Editing a minibinder against an Arm DNA-binding domain-containing protein

The starting design is a helical minibinder of 89 residues. Its first helix lies along a largely hydrophobic face of the target, an Arm DNA-binding domain-containing protein, with support from a loop and the second and fourth helices. All structures and binding changes described here are computed, not measured.

Target sequence: MMKTNFSLLFYLKKQKNYIRGNTPIYMRITVDGKRAEIATSRDCNPSRWSKRSSRLIGTKEDVKMLNSYLDQLQSSVYQAHQELVNFGIGITSEAIKCRYLGKMDGSHTLQEIISPFLIKIKVP

Starting design: SAYIELIENTLMVFILILDFVRAGRTTVRNVRRILKEAARLAGGKSKDLGRIVKKYLNKIPPDISRKDMIKVLEEGIKHLQRALKKARQ

Here is the predicted structure of the unmutated complex.
Amino acid sequence: MMKTNFSLLFYLKKQKNYIRGNTPIYMRITVDGKRAEIATSRDCNPSRWSKRSSRLIGTKEDVKMLNSYLDQLQSSVYQAHQELVNFGIGITSEAIKCRYLGKMDGSHTLQEIISPFLIKIKVP
Amino acid sequence: SAYIELIENTLMVFILILDFVRAGRTTVRNVRRILKEAARLAGGKSKDLGRIVKKYLNKIPPDISRKDMIKVLEEGIKHLQRALKKARQ
């Protein structure tokens, strides 16, 4: 098999002690059974979420805007994947995540994003 | 192959540094510190790879302009891509 199995899933990440209220929306990158998670910086009420579609349910403007934002994030993750393919690097969920975070997310330091790769150089 | 993985991880280090430099989210001092560490770690596993990383570290003096640093990092990426292609043959 030449092609690596890459997929992206949006889901609600409920806290351990969740009772009610809005829940953060996360996305999960999976490559060859290995997962990496990224916060979307958005939340929603679980009653408005469709697990089947991995999107919010409804036609109101706030739902349409949030779903459009999730579509934009999906496009950005797919672009990060394509850029790694173009660089010729072997595809892993961690590589896609770090490429995405390096370009899209201003909240992480360079050391935080680069550390997994320095560790892999240090210890095979 | 362990050598292929070593090159791939080193290449990711350069790509991520370049992203941050282009975005103005790091400093020359920090880039040099990371490249020194990468050169030491890579050199402990492969003398040739350590030499490649050190070549580009040496082209990034402490007073380098952001524009010139971007050029050096792009050169390093191309070099590592050639090394990766060769290793896969």
């Amino acid at each position: 098999m030449m092609k690596t199995n890459f997929s992206l899933l949006f889901y609600l990440k409920k806290q351990k002690n969740y009772i009610r209220g809005n829940t953060p929306i996360y996305m999960r990158i999976t490559v060859d059974g290995k997962r990496a998670e990224i916060a979307t910086s958005r939340d929603c009420n679980p009653s408005r979420w469709s697990k089947r579609s991995s999107r919010l349910i409804g036609t109101k403007e706030d739902v349409k805007m949030l779903n459009s934002y999730l579509d934009q994030l999906q496009s950005s993750v797919y672009q990060a994947h394509q850029e790694l393919v173009n660089f010729g690097i072997g595809i892993t969920s961690e590589a896609i995540k770090c490429r995405y975070l390096g370009k899209m997310d201003g909240s992480h330091t360079l050391q935080e994003i680069i550390s997994p790769f320095l560790i892999k150089i240090k210890v095979p | 192959s362990a050598y292929i993985e070593l090159i791939e991880n080193t290449l990711m280090v350069f790509i991520l540094i370049l992203d941050f430099v282009r975005a103005g989210r790091t400093t020359v001092r920090n880039v040099r510190r990371i490249l020194k560490e990468a050169a030491r770690l890579a050199g402990g596993k492969s003398k040739d790879l350590g030499r490649i990383v050190k070549k580009y570290l040496n082209k990034i003096p402490p007073d380098i302009s952001r524009k010139d640093m971007i050029k050096v990092l792009e050169e390093g990426i191309k070099h590592l891509q050639r090394a990766l292609k060769k290793a896969r043959q």

Binder M12, I15, L16 and F20 cover a strip running from target F87 and I89 to L110 and I113, while binder D19 forms a salt bridge with target R99. Each mutant is made from the current lead, initially this design, and compared with it.

With I to F at position 15 and I to Q at position 77, the predicted verdict on binding is unfavorable. Both residues still meet target F87, and the new ring also reaches target I89. Extra bulk or a polar amide may suit this hydrophobic patch poorly.

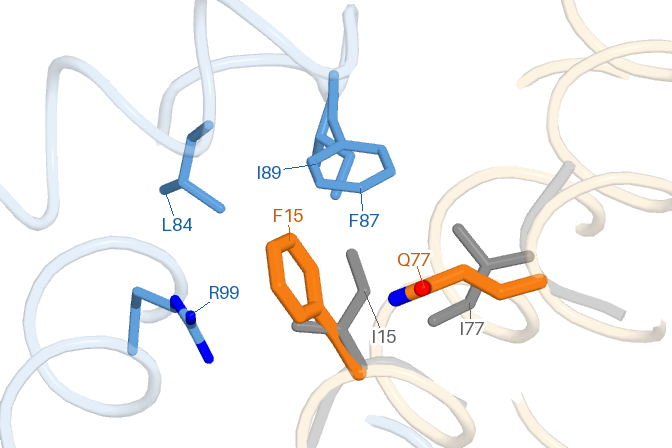
I to F at position 15 and I to Q at position 77, old side chains gray and new orange, with target F87, I89 and R99 in blue. The close-ups each come from a single predicted structure, whose polar contacts are dashed; some don't hold up in repeat predictions, and the text doesn't count them.

The mutant with L to F at position 6 and D to W at position 19 is predicted to bind far worse. Binder F6 only grazes target I121, where leucine packed. Tryptophan lies against target F87 and R99 but cannot form the salt bridge, a plausible cost.

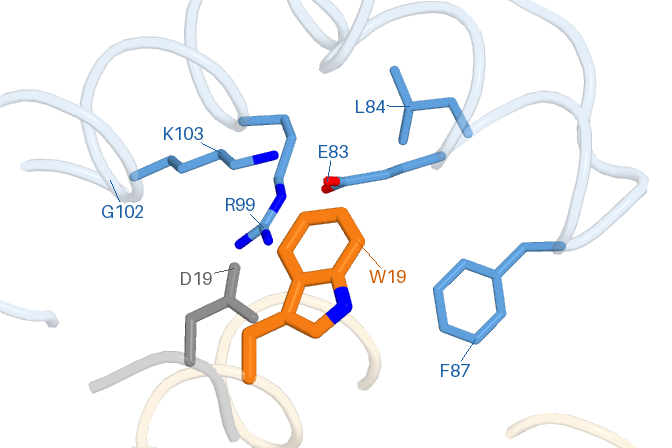
D to W at position 19, with target F87, R99 and K103.

Under L to W at position 11 and L to Y at position 41, predicted binding is severely impaired. The leucines rested on target I89 and on target I121 and K122, respectively. Larger rings may not fit, but the mutant cannot be placed reliably enough to tell.

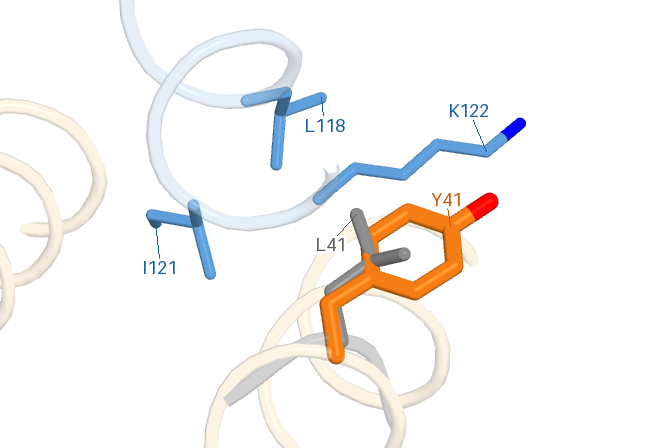
L to Y at position 41, with target L118, I121 and K122.

Next come L to N at position 6 and M to F at position 12: a large predicted regression. Polar N6 scarcely reaches target I121. Binder F12 keeps methionine's partners and adds target C98 and R99, though a rigid ring may crowd a pocket suited to a flexible chain.

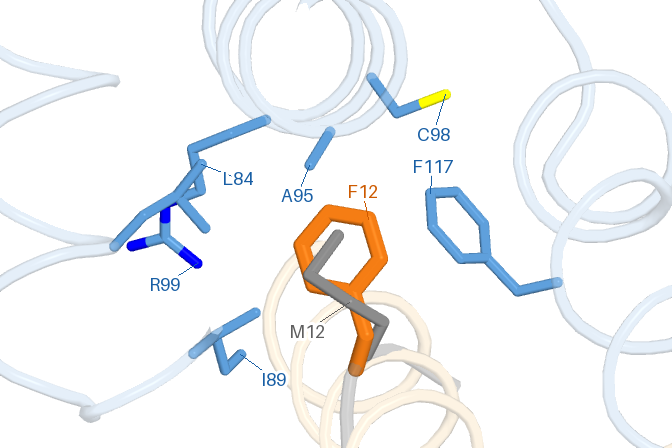
M to F at position 12, with target L84, I89, A95 and F117.

What I to H at position 15 and K to Y at position 45 produce is much weaker predicted binding. Histidine keeps target F87 but loses R99, and tyrosine gives up lysine's hydrogen bond to the target K122 backbone. Either loss could matter.

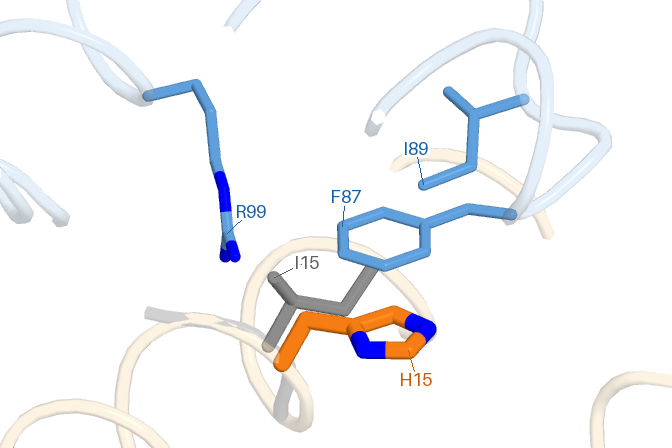
I to H at position 15, with target F87, I89 and R99.

For V to P at position 28 and R to N at position 51, the computed verdict is favorable, and this mutant becomes the current lead. Neither position steadily touches the target, before or after. Binder I17 shifts from target I114 to L110, and binder I34 picks up target I114, so the benefit may be indirect.

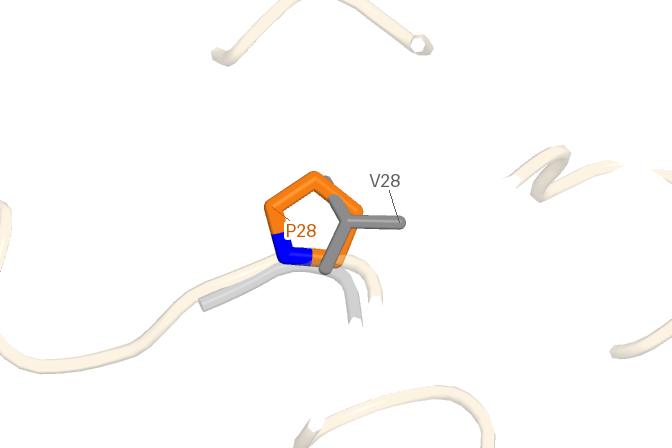
V to P at position 28, with no target residue close enough to draw.

The mutant with F to L at position 20 and R to Y at position 25 is expected to bind far worse. The smaller leucine loses target T109, and tyrosine drops arginine's hydrogen bonds to the target backbone at D105, G106 and H108. Together they probably loosen this end of the interface.

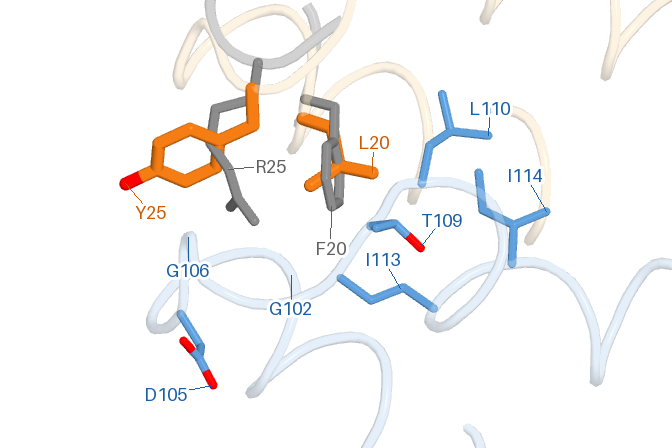
F to L at position 20 and R to Y at position 25, with target G106, T109 and L110.

Under A to L at position 38 and H to E at position 79, modelled binding is improved, and both edits join the current lead. Leucine brushes target L118 and I121, where alanine only neared L118, while position 79 still has no steady contact. Added hydrophobic cover may help, though the edits are not tested separately.

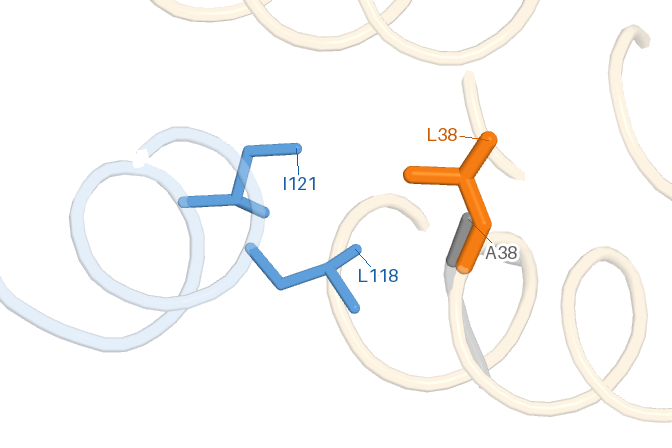
A to L at position 38, with target L118 and I121.

Next are D to E at position 48 and R to Q at position 88: little predicted change, so the current lead stands. Position 48 stays off the interface. Glutamine loses arginine's hydrogen bond to the target G88 backbone, suggesting that bond is dispensable.

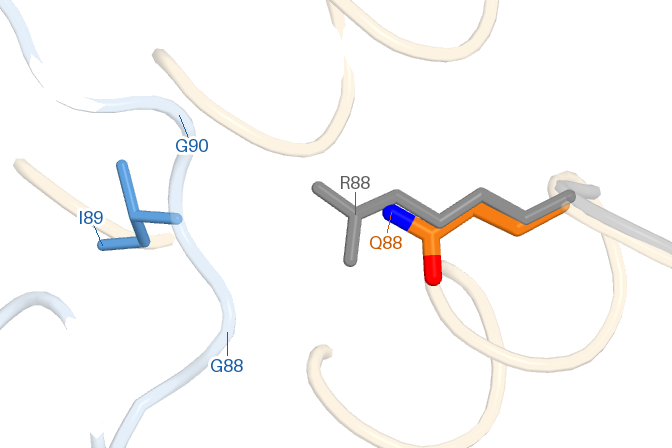
R to Q at position 88, with target G88, I89 and G90.

E to V at position 8 and L to V at position 84 produce weaker predicted binding. Binder V8 cannot make glutamate's hydrogen bond to the target G90 backbone, and binder V84 loses a light touch on target G88. This target loop may favor a polar partner at position 8.

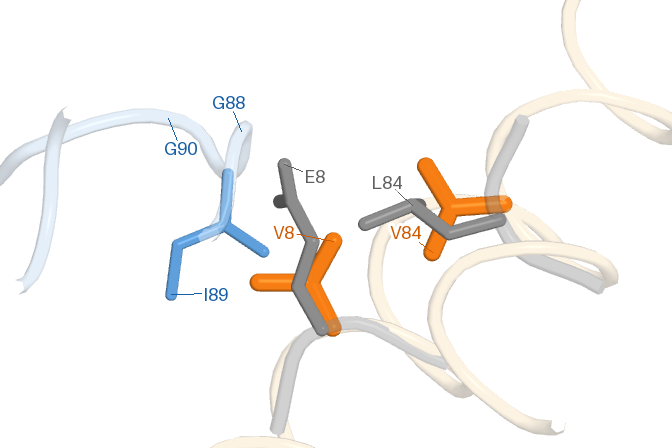
E to V at position 8 and L to V at position 84, with target G88, I89 and G90.

For D to E at position 48 and L to M at position 49, the predicted verdict is neutral, and neither is kept. These conservative third-helix edits make no steady target contact, and new contacts from binder K45 to target K120 and I121 bring no evident benefit.

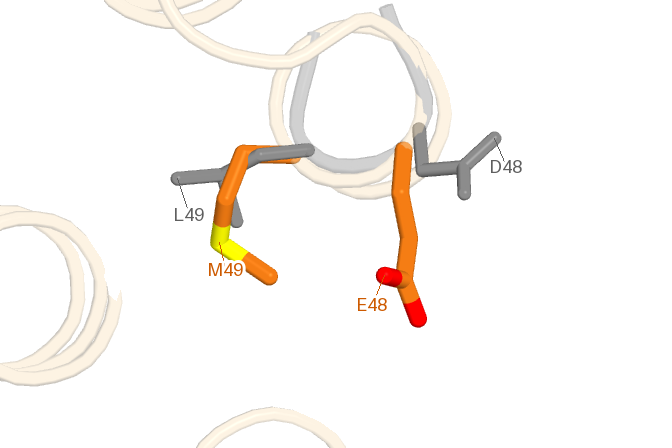
D to E at position 48 and L to M at position 49, with no target residue close enough to draw.

The mutant with L to M at position 49 and R to Q at position 88 is predicted to bind about as well, and is set aside. Methionine remains off the interface, and losing the bond to target G88 again appears harmless.

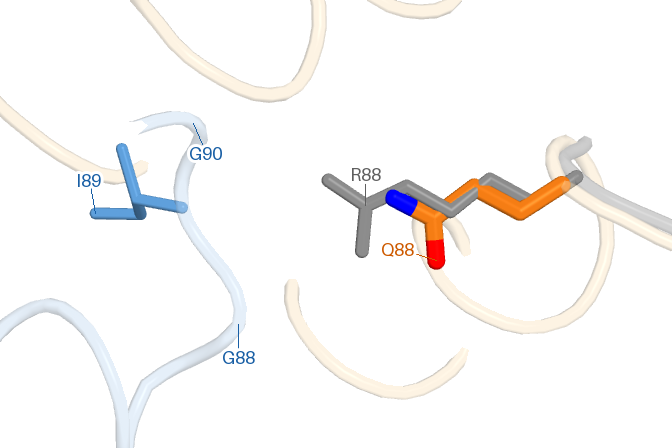
R to Q at position 88, beside target G88 through G90.

Under I to Y at position 15 and D to E at position 19, predicted binding is greatly impaired. Tyrosine adds a hydrogen bond to target R99 and glutamate keeps the salt bridge, so these contacts do not explain the drop. Two longer side chains may crowd that arginine.

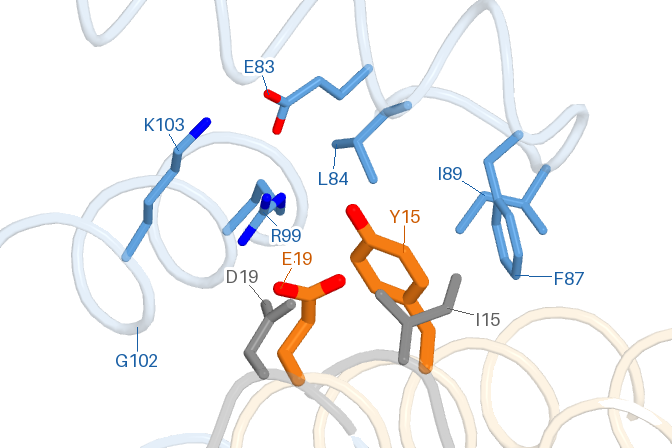
I to Y at position 15 and D to E at position 19, with target F87, R99 and K103.

Then come T to V at position 10 and G to K at position 44: essentially no predicted change, and the current lead stays. Valine skims target I121 as the similarly shaped threonine did, and lysine, like glycine, finds no steady partner.

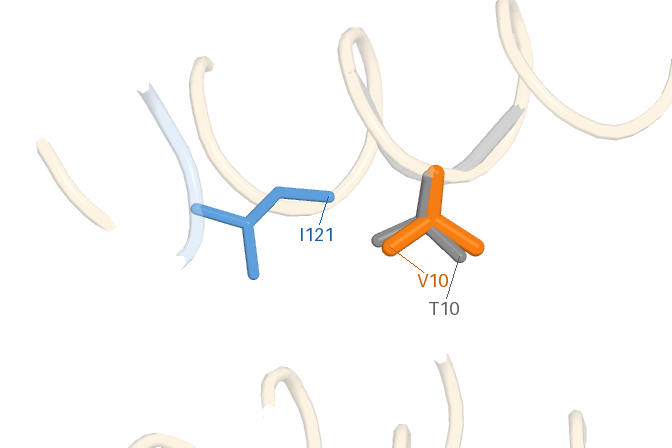
T to V at position 10, with target I121.

What T to V at position 10 and L to P at position 18 produce is tighter predicted binding, and both enter the current lead. Position 10 still skims target I121, and position 18 still lacks steady contact. However, the binder I15 backbone now hydrogen-bonds to target R99, binder L16 meets that arginine, and binder F20 reaches target G102. Proline lacks an amide hydrogen and usually disrupts helices, but here it may free a nearby carbonyl or bend the helix usefully.

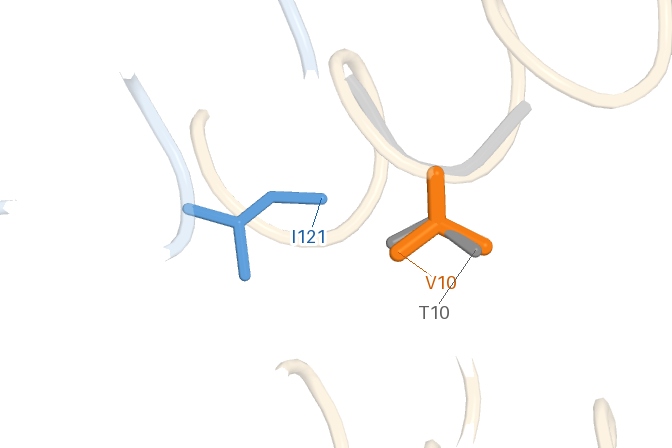
T to V at position 10, beside target I121.

With R to S at position 25 and L to I at position 38, the computed verdict is neutral, and neither is adopted. Serine loses target G106 and H108, while isoleucine sits more firmly on target L118 and I121. Either the changes offset each other or the loop contacts matter little.

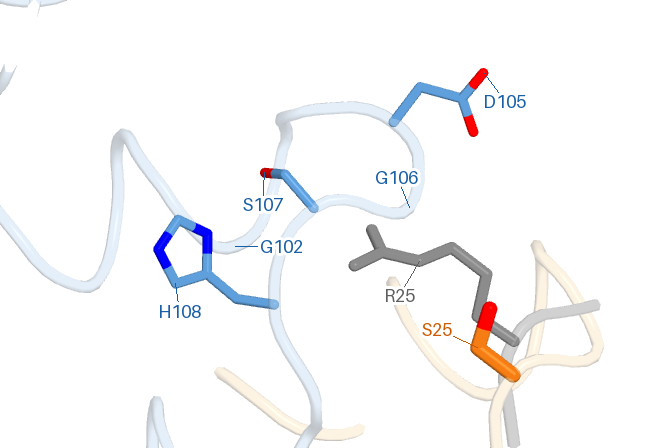
R to S at position 25, with target D105, G106 and H108.

The mutant with I to Q at position 15 and R to I at position 25 is predicted to bind far worse. No dependable bound arrangement emerges. Since serine was tolerated at position 25, suspicion falls on putting a polar residue where isoleucine met target F87, I89 and R99, though either edit could contribute.

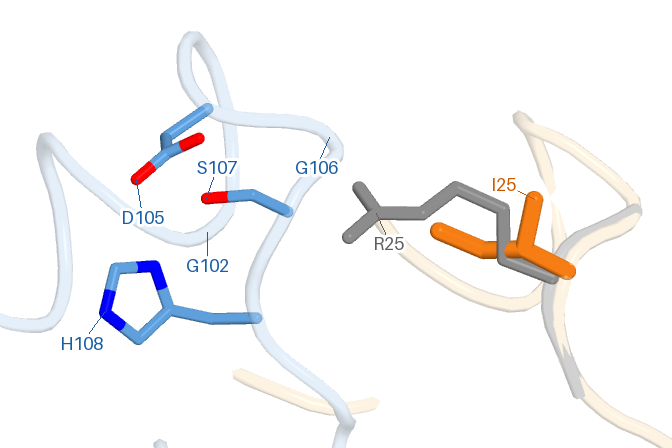
R to I at position 25, laid onto the earlier design's pose, with target G106 and H108.

Under L to R at position 11 and I to F at position 15, modelled binding is sharply impaired. Arginine trades packing against target I89 for a hydrogen bond to the target F87 backbone. Phenylalanine adds target L84, but the backbone bond to target R99 disappears. Binder E8, Q81 and R88 also lose their hydrogen bonds, suggesting the larger residues unseat this edge.

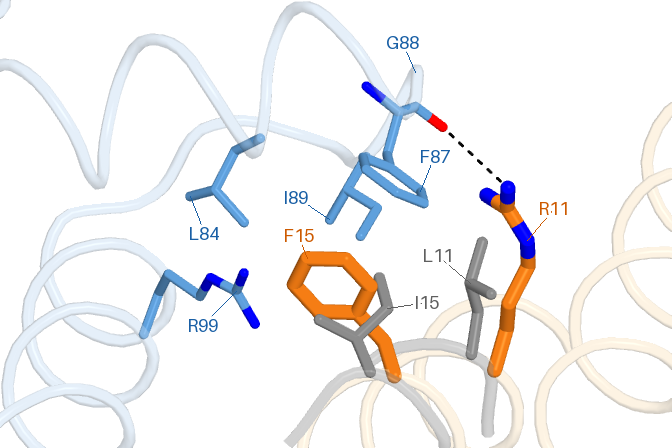
L to R at position 11 and I to F at position 15, with target F87, I89 and R99.

Next are L to I at position 38 and A to R at position 42: no appreciable predicted change, so neither is kept. Isoleucine settles against target L118 as binder L41 leaves it, perhaps an even trade. Arginine, like alanine, only grazes target I121.

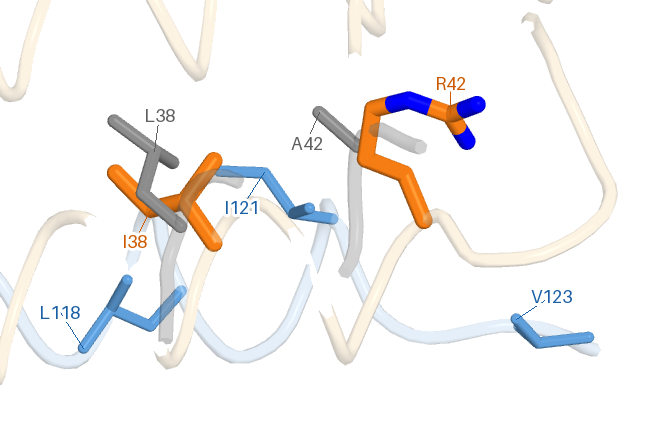
L to I at position 38 and A to R at position 42, with target L118, I121 and V123.

The best design carries V10, P18, P28, L38, N51 and E79. It is predicted to bind far better than the start, with a confidently modelled interface.

Final design: SAYIELIENVLMVFILIPDFVRAGRTTPRNVRRILKELARLAGGKSKDLGNIVKKYLNKIPPDISRKDMIKVLEEGIKELQRALKKARQ

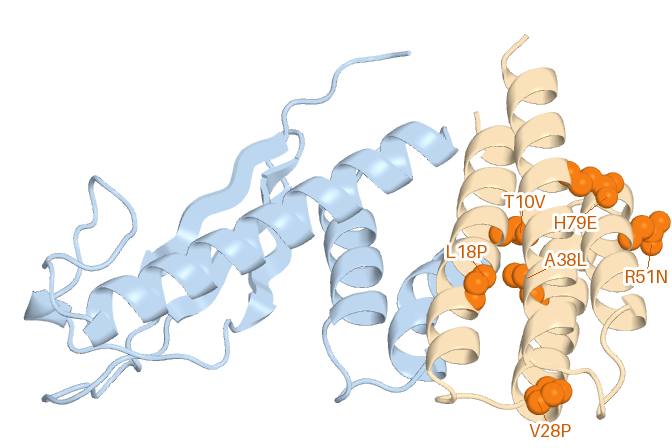
The final complex, target pale blue and binder pale orange, with side chains that differ from the start as orange spheres.

The predictions favor a hydrophobic first helix on the binder: leucines at positions 6, 11 and 16, flexible M12, branched I15 and aromatic F20. They also favor a short acid at position 19 for target R99, a hydrogen-bonding residue at position 8 for the target G90 backbone, and aliphatic residues at positions 34, 38 and 41 along the target helix bearing L110, I114 and L118. Binder R25 and R88 appear more negotiable.

The predictions argue against aromatic or polar replacements at positions 6, 11 and 15, and against large rings at positions 12, 19 and 41, although paired edits leave individual blame uncertain. What they reward is keeping the central side chains and editing around them, where changes such as the prolines at positions 18 and 28 may adjust how the binder sits.